Interviewer: The target is an archaeal pyridoxamine 5'-phosphate oxidase, or possibly one domain of it, and the binder is an antibody Fv.

Target: MKDTASKVKFSKKEIQFLEQNELCRFATASKKGEPHIVPVSYVFHEGFPYIVTDYGTKKLKNLKQNPHAAILVDTAGTQKLLLISGSVAIIEKGEEYRNLYKIFHEKLDWVKRDPWKEGEAPFVRINPTFKAGWGLRDEK

Starting design: VH: EVHLVESGGALVKPGGSLKLSCAASGFSLLHAAVSWVRQTPDKRLEWVATIEPLAPAAYYPDSVKGQFTISRDNAKNTLYLQMSSLKSEDTAMYYCSIRMFLSRGYWGQGTSVTVSS VL: DVLMTQTPLSLPVSLGDQASISCKSSQSLDEDDEDIRLEWYLQKPGQSPKLLVYKVSKRASGVPDRFSGSGSGTDFTLKISRVEAEDLGTYYCFQRTQYPYAFGGGTKLEIK

What is the site like?

Designer: Strand residues L23, P39, V40 and V52 offer nonpolar surface, as do W110 and W116. Nearby loops carry acidic D54, D114 and E120, and a helix presents K58 and K61. All structures and binding effects here are computed, not measured. H: and L: mark the antibody's heavy and light chains, each numbered sequentially; target residues have no prefix.

Interviewer: What does the first step, H:H31I in CDR-H1, do?

Designer: The modelled interaction gets much weaker. The histidine rests against W110, whereas the isoleucine variant cannot be placed reliably. A flat ring may suit that tryptophan better than a branched chain, but the uncertain structure limits any explanation.

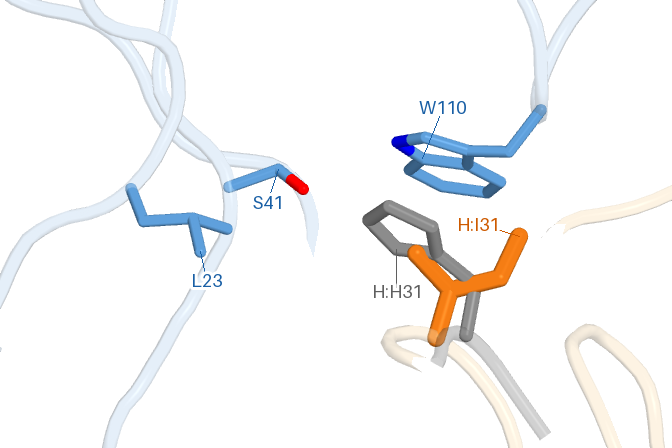
H:H31I overlaid on the earlier pose near L23, S41 and W110, with the old side chain gray, the new one orange and target residues blue. Each close-up shows one of several predicted models, with close polar atoms joined by dashes; the text follows the consensus of the predictions, so the two can differ.

Interviewer: And L:E34V in CDR-L1?

Designer: It strengthens the modelled interaction and enters the parent sequence, the best design so far. Glutamate touches T57 and K58; valine keeps only T57, and L:D33 loses its salt bridge to K58. Valine may suit threonine's methyl group, though the contacts don't really explain the gain.

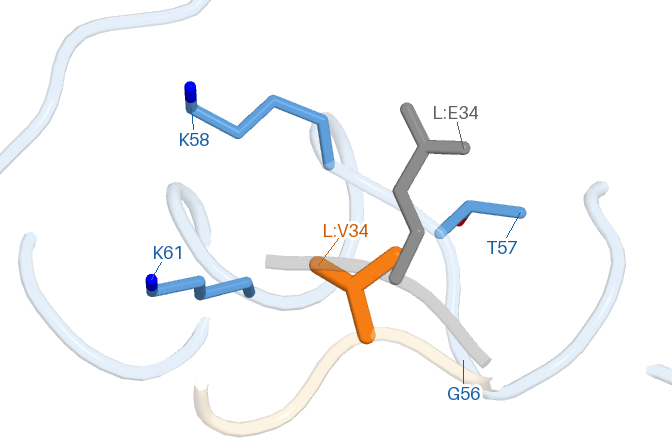
L:E34V with G56, T57, K58 and K61.

Interviewer: What about H:F101L in CDR-H3?

Designer: The modelled interaction holds steady, so phenylalanine stays. Leucine reaches the same pocket of V52, T53, W110, W116 and A121, without the backbone hydrogen bond to D114. CDR-H1 gains contacts while H:L54 and H:L102 lose some. Aromaticity seems dispensable here.

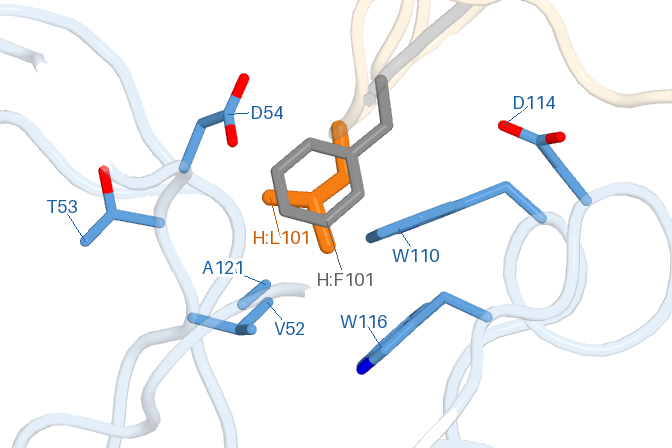
H:F101L among V52, T53, W110, W116 and A121.

Interviewer: How do H:F27H and H:M100T fare together?

Designer: The modelled interaction gets stronger, and both join the parent sequence. H:27 goes from grazing R113 to lying against D114, while threonine replaces methionine's packing with a hydrogen bond to D114. Polar partners plausibly suit that carboxylate. L:E31 also gains a salt bridge to K58, and L:V34 reaches K61. Neither change can be credited alone.

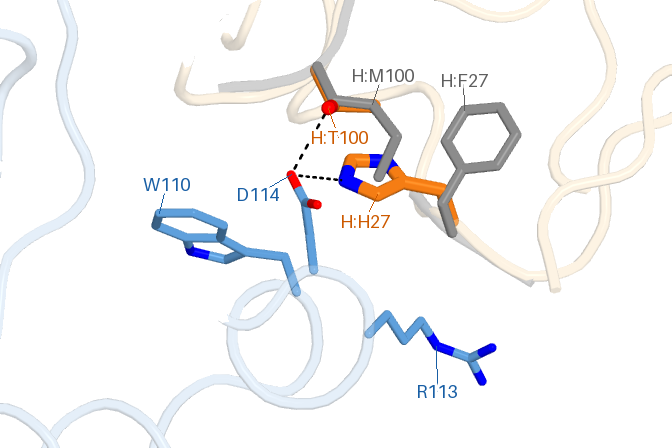
H:F27H and H:M100T near W110, R113 and D114.

Interviewer: What happens with H:H31W?

Designer: It weakens the modelled interaction. Tryptophan keeps histidine's contact with W110 and adds L23 and S41, yet the extra contact doesn't pay. With the isoleucine result, this suggests a preference for a small, polar ring.

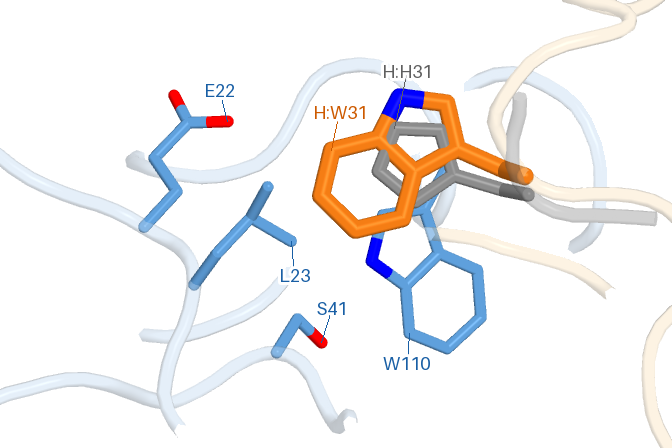
H:H31W near E22, L23, S41 and W110.

Interviewer: And H:L102F in CDR-H3?

Designer: The modelled interaction becomes far weaker. Leucine fits among D54, W116, E120 and A121, while phenylalanine retains only W116 and E120. The larger, rigid ring probably fits this space poorly.

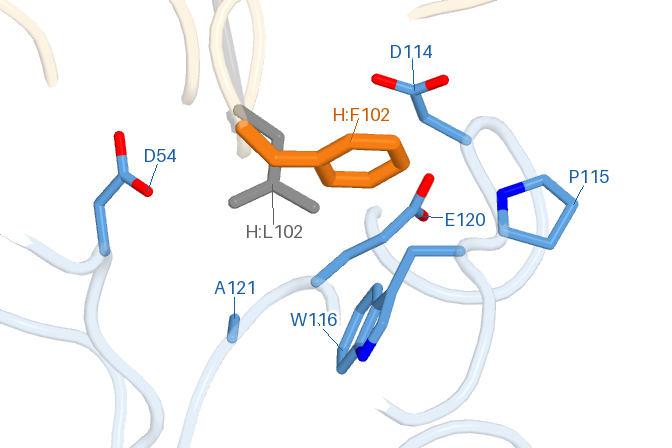
H:L102F with D54, W116, E120 and A121.

Interviewer: Suppose H:L102F comes with H:P53L in CDR-H2?

Designer: Again the modelled interaction is much weaker. H:53 goes from skimming P39 to nestling against it, and CDR-H1 gains contacts, but H:L54 loses V40. Phenylalanine keeps A121 this time and still misses D54. Since H:L102F is damaging alone, it is the likelier cause.

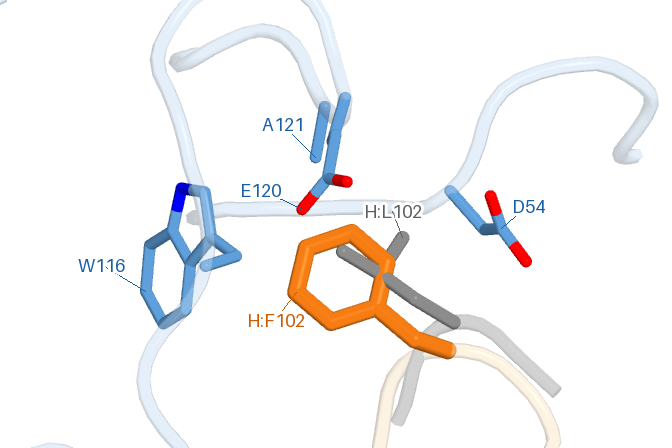
H:L102F in the double variant, with D54, W116, E120 and A121.

Interviewer: What does H:F101W do?

Designer: It weakens the modelled interaction sharply. Tryptophan touches the same pocket and D54, but the backbone bond to D114 goes, H:L102 loses E120, and L:E31 loses K58. Leucine also drops that bond without harm, so excess bulk is the more plausible explanation.

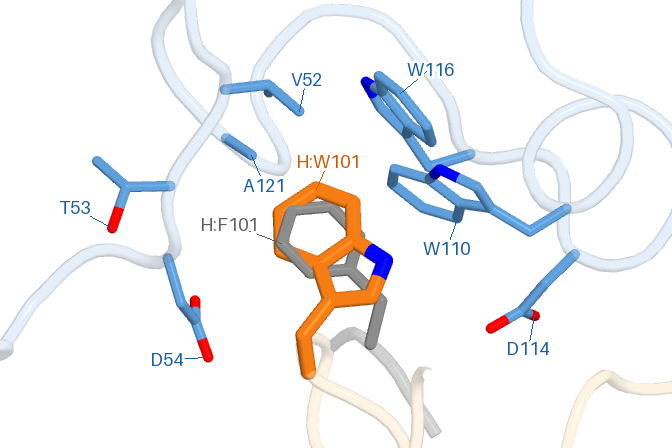
H:F101W among V52, T53, D54, W110, W116 and A121.

Interviewer: How about H:H27Q?

Designer: The modelled interaction is essentially unchanged, and histidine stays. Glutamine lies against D114 as histidine does. H:T100 gains packing there, while H:F101 loses its backbone bond. Either polar side chain seems acceptable.

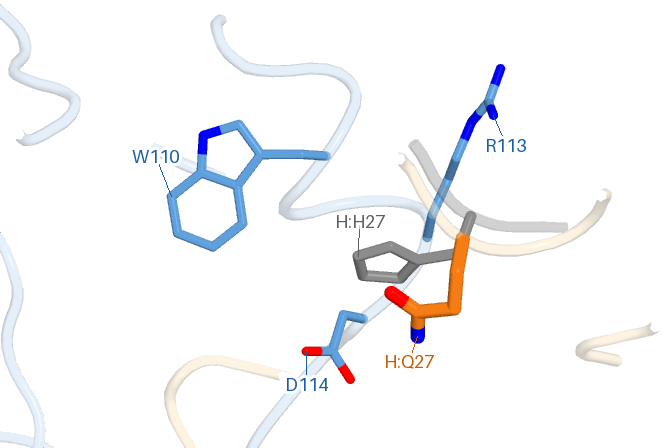
H:H27Q near W110, R113 and D114.

Interviewer: And H:L54D in CDR-H2?

Designer: The modelled interaction gets far weaker. Leucine covers L23, P39 and V40; aspartate abandons them for a salt bridge with R25. H:H31 and H:R104 gain hydrogen bonds, and H:F101 loses its own. The new polar contacts apparently cannot repay uncovering that nonpolar patch.

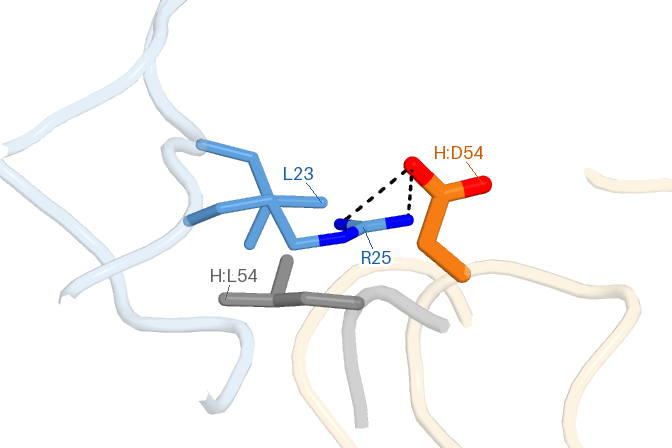
H:L54D near L23 and R25, with the old binder overlaid on the new pose.

Interviewer: What comes of H:G105N in CDR-H3?

Designer: A stronger modelled interaction, so the parent sequence takes it. Neither glycine nor asparagine touches the target consistently, but neighbouring H:R104 gains a hydrogen bond to the backbone of D114. Replacing flexible glycine may steady the loop and position that arginine.

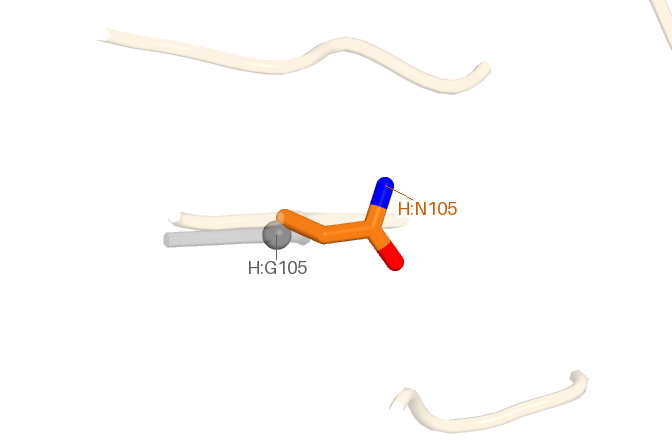
H:G105N, with no target residue close enough to draw.

Interviewer: What about H:T100S with L:D32E in CDR-L1?

Designer: Together they weaken the modelled interaction. L:32 keeps its backbone hydrogen bond to K61, but serine only brushes D114, losing threonine's bond. H:F101 and H:R104 lose their bonds to D114 too. Threonine's methyl may help orient this network, although the pairing leaves the cause unsettled.

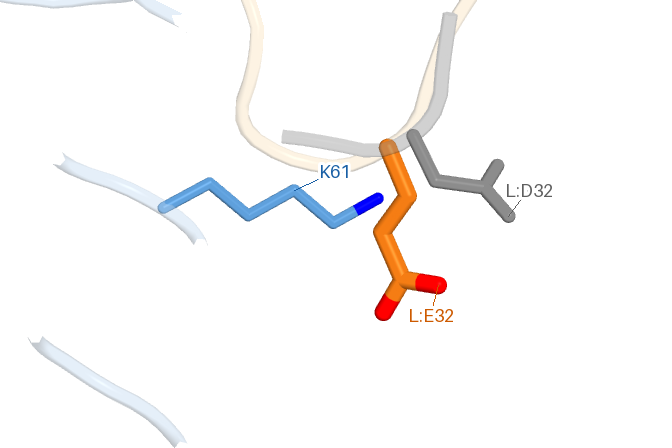
L:D32E beside K61.

Interviewer: How does H:F101N fare?

Designer: The modelled interaction is far weaker. Where phenylalanine fills the pocket, asparagine makes only glancing contact with D54 and W110. The bonds from H:F101 and H:R104 to D114 disappear, as does the salt bridge from L:K55 to D54. A small polar group probably cannot anchor the loop.

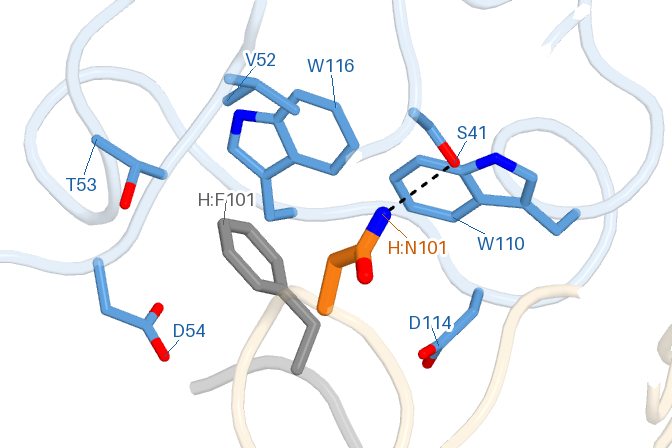
H:F101N with V52, T53, D54, W110, D114 and W116.

Interviewer: And H:F101Y?

Designer: The modelled interaction gets weaker. Tyrosine keeps the pocket and the D114 bond, loses contact with D54, and adds a hydrogen bond to the backbone of T53. Burying a hydroxyl may cost more than that bond returns.

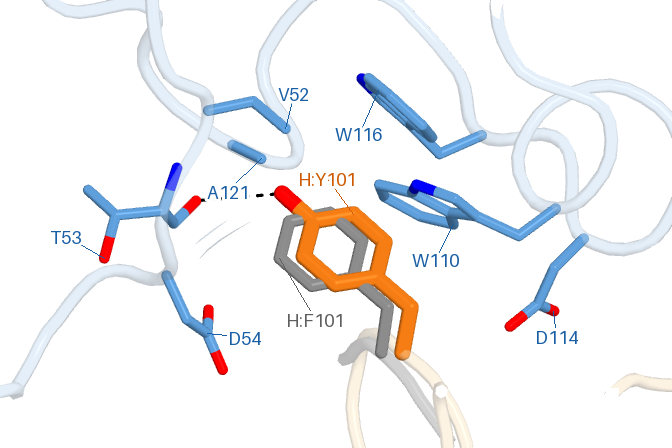
H:F101Y among V52, T53, D54, W110, W116 and A121.

Interviewer: What do L:D32V and L:D33G do together?

Designer: They leave the modelled interaction about level, and neither is kept. Valine preserves the backbone bond to K61, while glycine trades aspartate's packing against K61 for faint contact with T57 and K61. Neither negative charge appears essential, despite the nearby lysines.

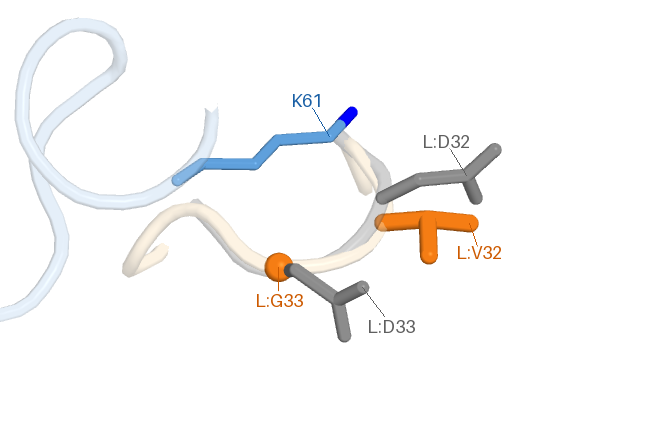
L:D32V and L:D33G beside K61.

Interviewer: And L:D32S alone?

Designer: The modelled interaction hardly moves, so aspartate remains. The bond to K61 persists, though L:V34 loses T57. That bond uses the antibody's backbone, which would explain why it survives each side chain tried.

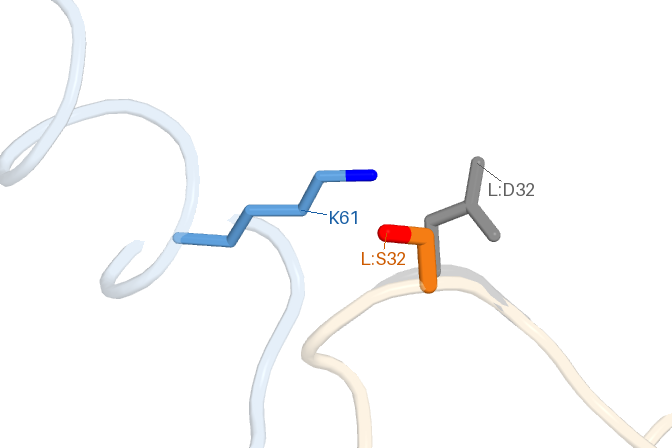
L:D32S beside K61.

Interviewer: What about H:P53E?

Designer: The modelled interaction stays much the same, and proline is retained. Both residues merely skim P39, so this position probably contributes little directly.

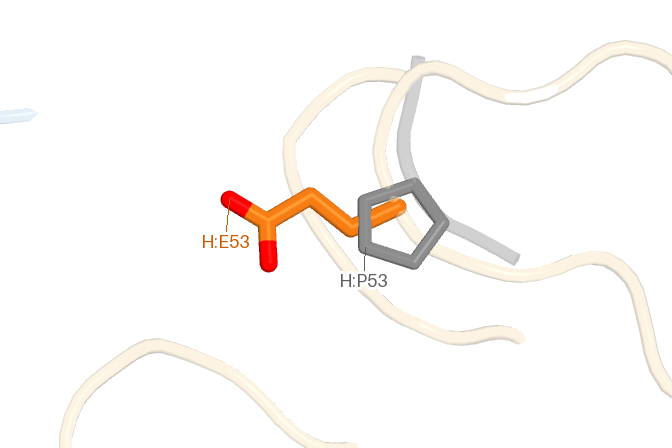
H:P53E, with no target residue close enough to draw.

Interviewer: Which design is best overall?

Designer: The one carrying L:E34V, H:F27H, H:M100T and H:G105N. Its modelled interaction is much stronger than the starting design's, and its interface is predicted with confidence.

Final design: VH: EVHLVESGGALVKPGGSLKLSCAASGHSLLHAAVSWVRQTPDKRLEWVATIEPLAPAAYYPDSVKGQFTISRDNAKNTLYLQMSSLKSEDTAMYYCSIRTFLSRNYWGQGTSVTVSS VL: DVLMTQTPLSLPVSLGDQASISCKSSQSLDEDDVDIRLEWYLQKPGQSPKLLVYKVSKRASGVPDRFSGSGSGTDFTLKISRVEAEDLGTYYCFQRTQYPYAFGGGTKLEIK

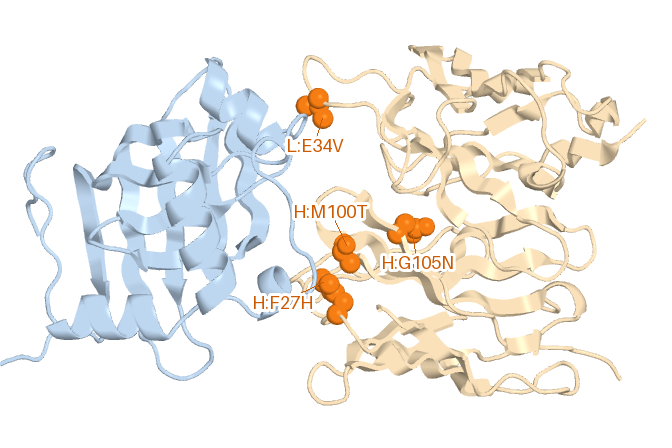
The final complex, with the target pale blue, the binder pale orange and the changed side chains as orange spheres.

Interviewer: So what does this target want from a binder?

Designer: The predictions favor well-fitted nonpolar anchors: phenylalanine or leucine at H:101 between V52, W110 and W116, leucine at H:102 beside W116, and leucine at H:54 over L23, P39 and V40. Histidine is preferred at H:31, against W110.

Around D114 they favor polar partners: histidine or glutamine at H:27, threonine at H:100, and H:R104, which in the final model forms salt bridges with D114 and E120, with asparagine beside it at H:105. In the light chain, valine suits L:34, L:K55 pairs with D54, and L:32 and L:35 bond through their backbones to K61 and G56.

They argue against larger or polar side chains at H:101, phenylalanine at H:102, isoleucine or tryptophan at H:31, and trading the nonpolar cover of H:54 for a salt bridge.